Designing an antibody Fv against a pyridoxamine 5'-phosphate oxidase family protein

An arginine at the end of a helix, flanked by glutamates, was the most distinctive residue of this site on a pyridoxamine 5'-phosphate oxidase family protein from a Thermoleophilaceae bacterium.

Target sequence: MAAANLAELPGWARELLERSPVGHLSYLDDRGRPRVLPVTFAVVGEDLWTAIDQKPKRKPADKIARVRYLRRRPQAALCVDHYEDDWSRLAWVQVMASVEVSEAAGGEGSSGLEALRAKYGHYVDDPPDGPFLSLRPERVLCWRASED

Starting antibody: VH: DVQLQESGPSLVKPSQTLSLTCSVTGDYGGHDYWSWIRKFPGNRLEYMGYVNDSGKTGYNPSLKSRISITRDTSKNQYYLDLNSVTTEDTATYYCANLQLGYWGQGTLVTVSA VL: DIVLTQSPATLSVTPGNSVSLSCRASQSIKGALHWYQQKSHESPRLLIKATSILNSGIPSRFSGSGSGTDFTLSINSVETEDFGMYFCQQFGTSPSTFGGGTKLEIK

Predicted complex (target, then binder):
Amino acid sequence: MAAANLAELPGWARELLERSPVGHLSYLDDRGRPRVLPVTFAVVGEDLWTAIDQKPKRKPADKIARVRYLRRRPQAALCVDHYEDDWSRLAWVQVMASVEVSEAAGGEGSSGLEALRAKYGHYVDDPPDGPFLSLRPERVLCWRASED
Amino acid sequence: DVQLQESGPSLVKPSQTLSLTCSVTGDYGGHDYWSWIRKFPGNRLEYMGYVNDSGKTGYNPSLKSRISITRDTSKNQYYLDLNSVTTEDTATYYCANLQLGYWGQGTLVTVSA
Amino acid sequence: DIVLTQSPATLSVTPGNSVSLSCRASQSIKGALHWYQQKSHESPRLLIKATSILNSGIPSRFSGSGSGTDFTLSINSVETEDFGMYFCQQFGTSPSTFGGGTKLEIK
């Protein structure tokens, strides 16, 4: 199935995005080569938010490079899946998105940071510093094995 | 969908340990903060604490000396033990995954001699 | 502990009208507040996450706003299924705490 935004997704696909603790974010480096890494993320209305600094003690140079790549080529994909050995229960959602880099750790009520803190207990007392990525979906694909 | 169901005694005598089980079905893995909340007569809710997949806990300081929350991932269950109960512990007890917004149906536990 | 004060304690409304429910925190919790609905003999139902994020499956007539210490749940054009108790919960400071609730009832 293909959709233009999150609101058009079937309930199971939306639940998969909200429930899953890990997504796989892909983007292009400055030579156009693909990069992919696991990220924490949260749904915020029609957007997806993730922090660039997902792990403590990450080197500043890595953060700066990732910001540079995404600012130059502000397109990314996020893949979220469910795998188990009962293959009749397999599912995935792939979100192709435009990306905005945000220093949204500003004043009170930052919805992206608070959504991450709501989803991940570790972030309540040790929130990510930012910067953040706001992913605006442009095309969403989803599939589950039970839809044949 | 994740479904949670509480089980355990409905009547406990003062000074005993209240022990409840939360059985989890439909778990898709990953979200690992499993909480206990109770609702007193008069509709006051109290967050009791949580346990995560690695066994780390966080307890309400008001209960810290009496509470233990544990889990058995092989059975998809987690447990509440509340020691040295009094009639003030009479409440409806819920298990919940607050990240997903799913709560069990609740079980009333009365503490009475 | 952070005290959440909900007002009014009871709110009577004719279906079709709009209402606002207040939750005030004793100190800043930034945006770390959830809203729940609980009907008689049911479990709490999560409506709004983190101040303003509509939970999946919740009707768009529900919305949340606020920050810091003052938060509002709004219901545009109340429907008969909306009657019941509403609670706020803060998760910004340990331990998490709940408000005393607002009862929404038919006028």

HC and LC mark the antibody's heavy and light chains, each numbered sequentially; residues without a chain label belong to the target. All structures and outcomes were computed predictions, untested by experiment. Each round modified the baseline, the best design so far.

Round 1 changed HC glycine 29 to tryptophan, HC leucine 100 to histidine and LC asparagine 55 to glutamine. After these replacements, predicted affinity was higher, and all were kept. The starting antibody had no reliable placement, but now HC Trp29 in CDR-H1 lay against Glu15, Leu16, Arg19, His82 and Ala91. HC His100 in CDR-H3 met Glu18 and Arg19, while LC Gln55 made no lasting contact. The broad indole ring plausibly supplied an anchor that glycine could not, although it was not tested alone.

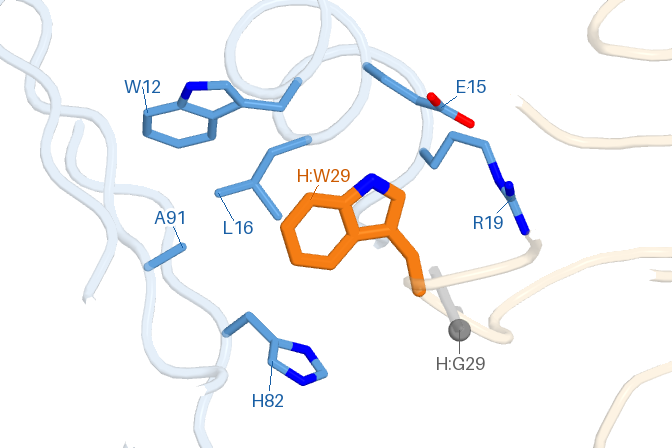
HC glycine 29 to tryptophan near Leu16, Arg19 and His82, with the old residue gray, the new orange and target residues blue. These views use one predicted model apiece and draw its polar contacts as dashes; the text counts only contacts that most of the models share.

Round 2 changed HC tryptophan 29 to glycine, HC glutamine 99 to asparagine, LC threonine 51 to serine and LC glycine 92 to glutamate. Think of this set as a large downgrade to predicted binding. The antibody could no longer be placed reliably. The indole was gone, and shortening HC Gln99 may have broken its hydrogen bonds to the backbone of Ala118 and Lys119.

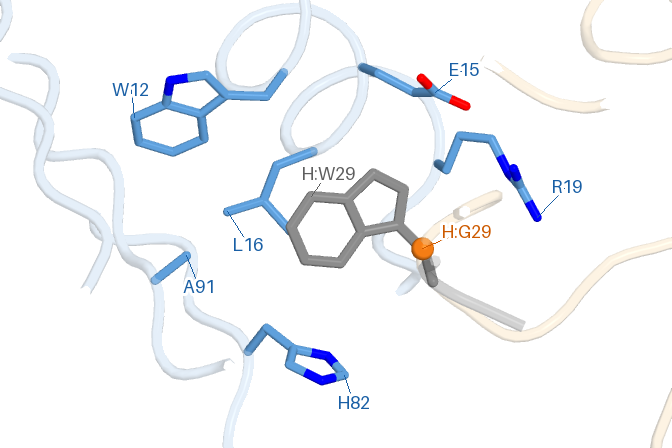
HC tryptophan 29 to glycine near Leu16, Arg19 and His82.

In round 3, HC aspartate 32 to glycine and LC alanine 32 to glycine were predicted to make a far poorer binder than the baseline. No convincing complex emerged. HC Asp32 had formed a salt bridge with Arg19, whereas LC Ala32 had only grazed Glu114 and Arg117. Losing the charge pair was a likely cost, and the glycines may also have loosened both loops.

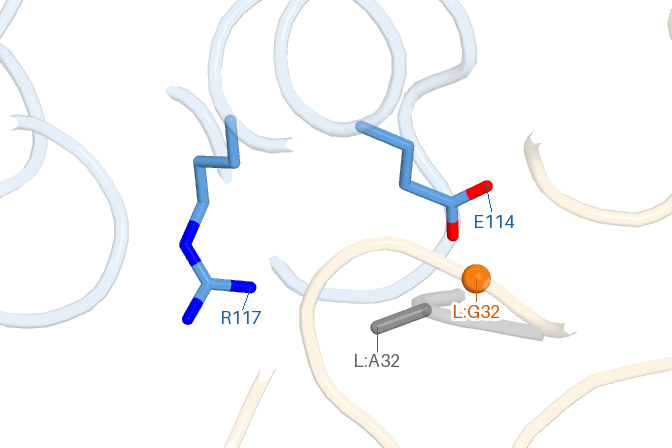
LC alanine 32 to glycine beside Glu114 and Arg117.

When the antibody took on HC histidine 31 to asparagine and LC proline 95 to leucine in round 4, its modelled engagement was enhanced, and this became the baseline. HC Asn31 touched Pro21 more lightly than histidine had, and LC position 95 had no stable contact either way, so local contacts did not explain the gain. Elsewhere, HC Tyr33 reached Gly121, HC Tyr102 reached Arg19, and HC Asp1 approached the like-charged Glu15. HC Trp29 left Ala91, and HC His100 left Glu18.

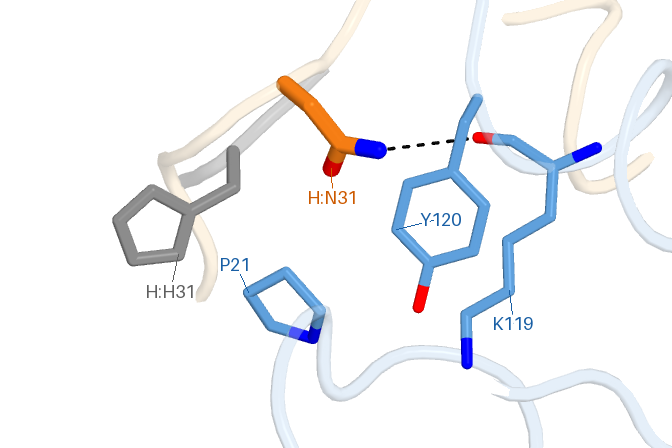
HC histidine 31 to asparagine near Pro21, Lys119 and Tyr120.

After round 5 changed HC histidine 100 to phenylalanine and HC tyrosine 102 to asparagine, computed affinity was higher, and both were carried forward. HC Phe100 stayed against Arg19 and added Lys119. HC Asn102 traded tyrosine's hydrogen bond to Glu15 and its packing against Arg19 for a hydrogen bond to that arginine. HC Val2 also gained contact with Arg19, and LC Lys30 with Glu108. Rings can lie along long basic side chains, and amide oxygens accept hydrogen bonds from them, so either replacement could have helped.

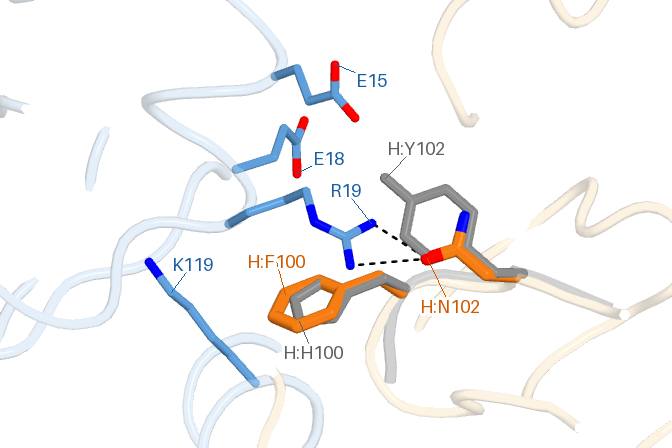
HC histidine 100 to phenylalanine and HC tyrosine 102 to asparagine near Glu15, Arg19 and Lys119.

Round 6 changed HC asparagine 31 to glutamine, HC tyrosine 33 to lysine and LC serine 52 to aspartate, a major downgrade to expected binding. HC Gln31 brushed Arg19, and new hydrogen bonds joined LC Asp52 to Ser111 and HC Trp29 to His82. However, HC position 33 lost Gly121, and HC Val2 lost Arg19. Lysine may have been unwelcome near the site's basic residues; the added hydrogen bonds did not rescue the design.

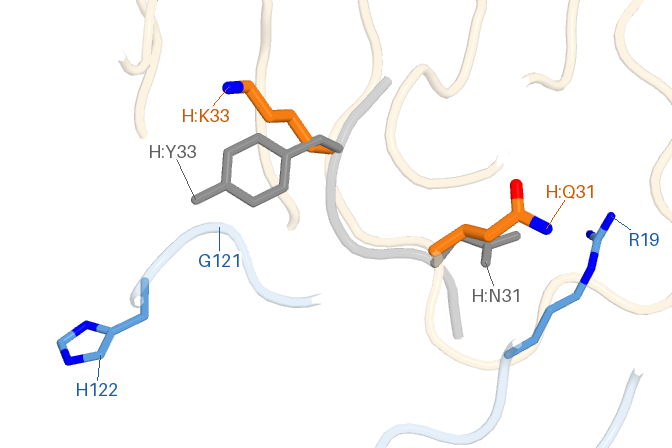
HC asparagine 31 to glutamine and HC tyrosine 33 to lysine near Arg19, Gly121 and His122.

Round 7 combined HC tyrosine 33 to aspartate with LC glycine 31 to arginine, LC alanine 32 to serine and LC threonine 93 to aspartate. Against the baseline, the prediction was a much poorer binder, with no dependable orientation. LC Gly31 and LC Ala32 in CDR-L1 had skimmed the surface around Glu114, so larger residues may have crowded it.

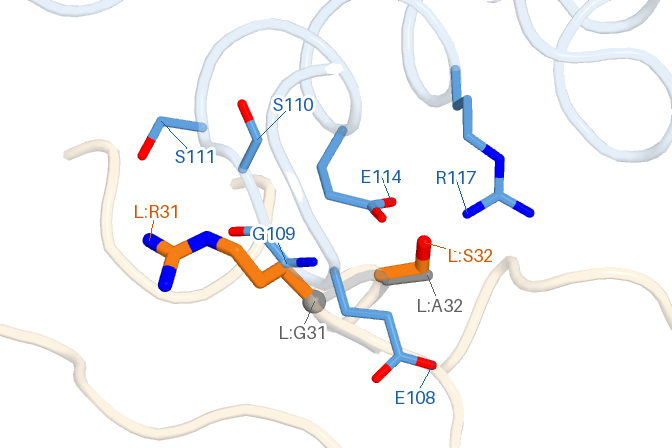
LC glycine 31 to arginine and LC alanine 32 to serine near Gly109, Glu114 and Arg117.

With HC tyrosine 28 to lysine, HC phenylalanine 100 to glutamate, LC lysine 30 to asparagine and LC alanine 50 to lysine in round 8, predicted engagement was severely impaired. The placement became uncertain. HC Tyr28 had rested on His82 and hydrogen-bonded to Arg89, HC Phe100 had covered Arg19 and Lys119, and LC Lys30 and LC Ala50 had met Glu108 and Glu114, respectively. Glutamate near Arg19 and lysine near Glu114 looked complementary, but perhaps could not make up for disturbed packing.

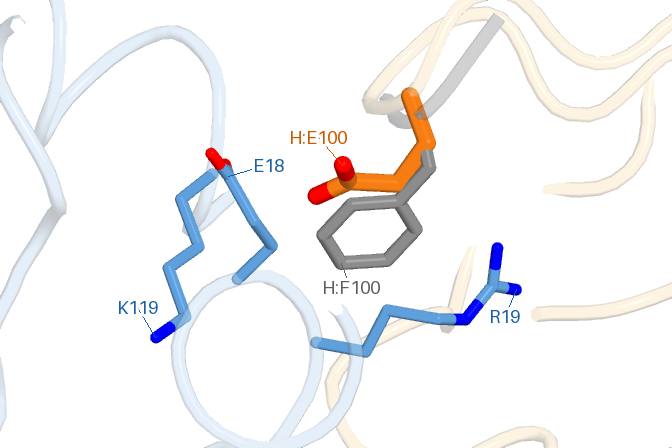
HC phenylalanine 100 to glutamate near Glu18, Arg19 and Lys119.

After HC tyrosine 28 to glutamate, LC histidine 34 to glutamine and LC phenylalanine 91 to glutamate in round 9, modelled affinity was far lower. No trustworthy arrangement remained. LC Phe91 in CDR-L3 had pressed against Arg117 and Ala118, with LC His34 just reaching Ala118. Exchanging aromatic rings for carboxylates, which are costly to bury, probably weakened packing on both chains.

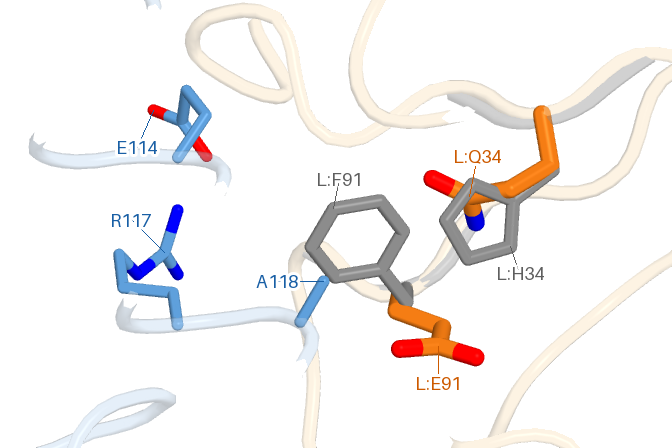
LC phenylalanine 91 to glutamate and LC histidine 34 to glutamine near Arg117 and Ala118.

Round 10 changed HC asparagine 31 to aspartate and LC glycine 31 to serine. Think of this pair as a steep downgrade to computed binding, leaving no well-defined complex. The old contacts explained little: HC Asn31 had no persistent partner in this baseline, and LC Gly31 only brushed Gly109 and Glu114. The light-chain loop may have needed glycine's small size or backbone freedom.

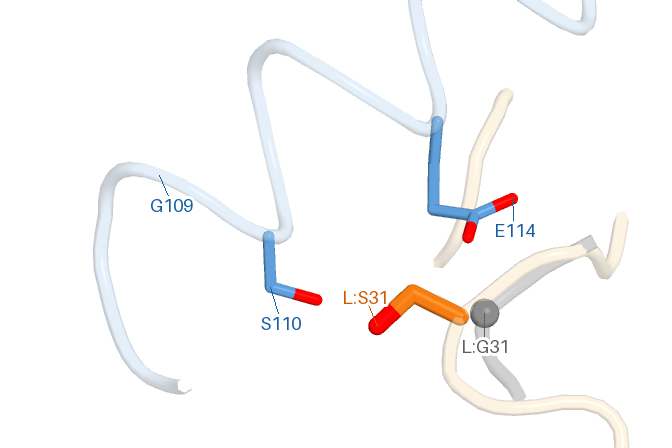
LC glycine 31 to serine beside Gly109, Ser110 and Glu114.

In round 11, LC isoleucine 53 to valine and LC glycine 92 to proline were predicted to leave a far weaker binder than the baseline. Its position on the target was unresolved. LC Ile53 in CDR-L2 had leaned on Val44, which the shorter valine might not reach. The backbone of LC Gly92 had hydrogen-bonded to Arg117, a geometry that proline's rigid ring could have disrupted.

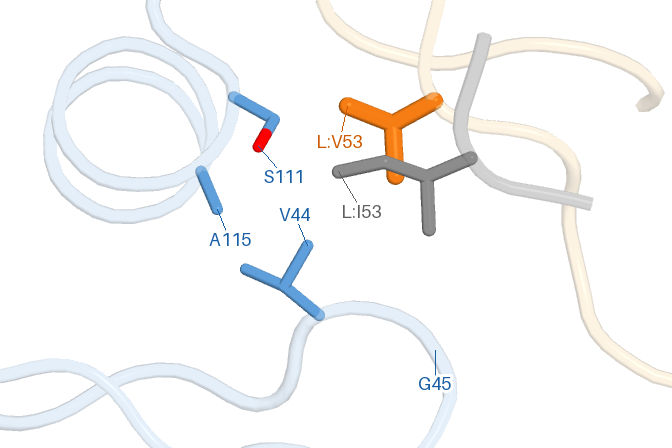
LC isoleucine 53 to valine near Val44, Gly45 and Ala115.

When round 12 introduced HC tryptophan 29 to phenylalanine and LC alanine 32 to glycine, expected engagement was greatly impaired. No credible fit survived. The smaller ring may have covered Leu16 and Arg19 less well, but the same light-chain replacement had appeared in round 3, so phenylalanine could not be singled out.

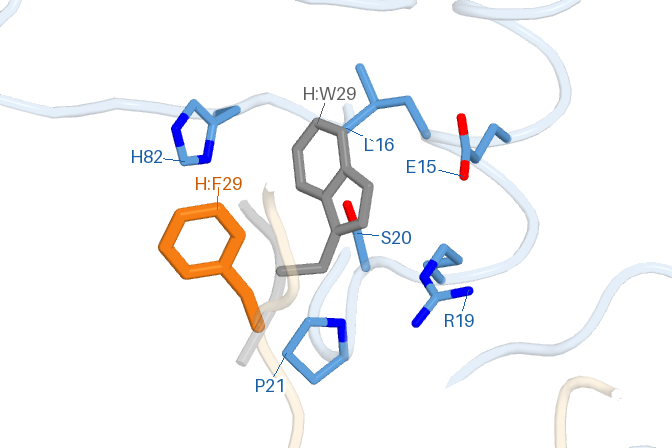
HC tryptophan 29 to phenylalanine near Leu16, Arg19 and Ser20.

Round 13 changed HC tyrosine 28 to leucine, HC tyrosine 33 to phenylalanine, HC asparagine 102 to serine and LC serine 28 to alanine. Afterward, predicted affinity was much lower, and the binding mode was unclear. Leucine could not reproduce the hydrogen bond from HC Tyr28 to Arg89, and HC Ser102 may have been too short to reach Arg19.

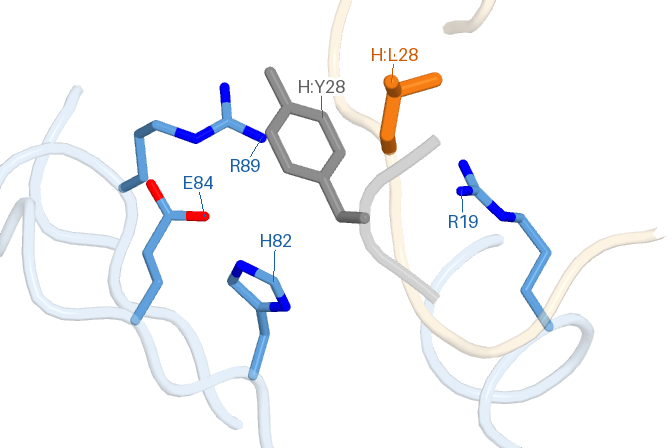
HC tyrosine 28 to leucine near His82, Glu84 and Arg89.

Round 14 changed HC aspartate 27 to glutamine, HC tyrosine 33 to glutamate, HC phenylalanine 100 to histidine and LC serine 96 to lysine. This was an upgrade to predicted binding, and all were kept. Where aspartate had lacked a stable partner, HC Gln27 lay against His82 and hydrogen-bonded to it. HC Glu33 only grazed Gly121, HC His100 retained Arg19 but lost Lys119, and LC position 96 still made no lasting contact. The longer, neutral glutamine may have outweighed the lost packing, though its effect was not isolated.

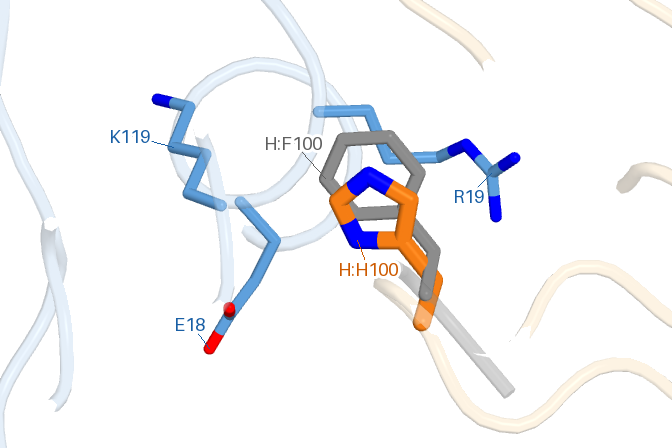
HC phenylalanine 100 to histidine near Glu18, Arg19 and Lys119.

The round 14 design was the best overall, with a confidently modelled interface and far better predicted binding than the start.

Final antibody: VH: DVQLQESGPSLVKPSQTLSLTCSVTGQYWGNDEWSWIRKFPGNRLEYMGYVNDSGKTGYNPSLKSRISITRDTSKNQYYLDLNSVTTEDTATYYCANLQHGNWGQGTLVTVSA VL: DIVLTQSPATLSVTPGNSVSLSCRASQSIKGALHWYQQKSHESPRLLIKATSILQSGIPSRFSGSGSGTDFTLSINSVETEDFGMYFCQQFGTSLKTFGGGTKLEIK

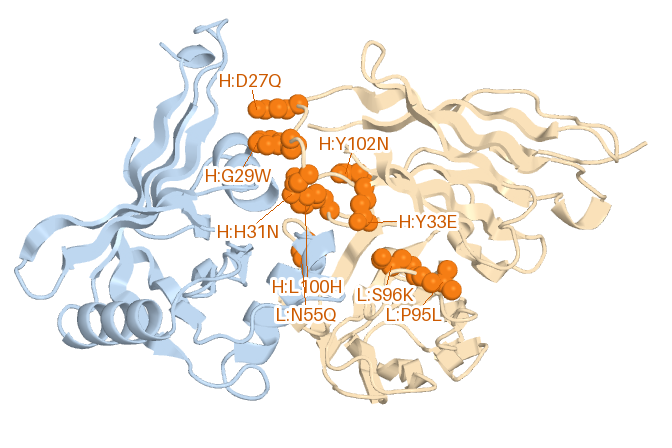
The whole final complex, with the target pale blue, the antibody pale orange and side chains that differ from the start as orange spheres.

The predictions favored surrounding Arg19 with varied chemistry: tryptophan at HC 29, also covering Leu16 and Ser20, aspartate at HC 32 for a salt bridge, histidine or phenylalanine at HC 100, asparagine at HC 102 for a hydrogen bond, and valine at HC 2. Other amides extended the interface, with HC Gln27 on His82, HC Asn31 on Pro21 and HC Gln99 on the Lys119 backbone.

On the light chain, they favored LC Lys49 paired with Glu18, small LC Ala50 against Glu114, hydrophobic LC Ile53 on Val44, aromatic LC Phe91 over Arg117 and Ala118, and LC Gly92 bonding to Arg117 through its backbone. Because replacements always came in groups, the cautions remained inferences: avoid shrinking HC Trp29, removing the charge of HC Asp32, swapping the rings at HC 100 or LC 91 for acids, or altering the small residues at LC 31, 32 and 92.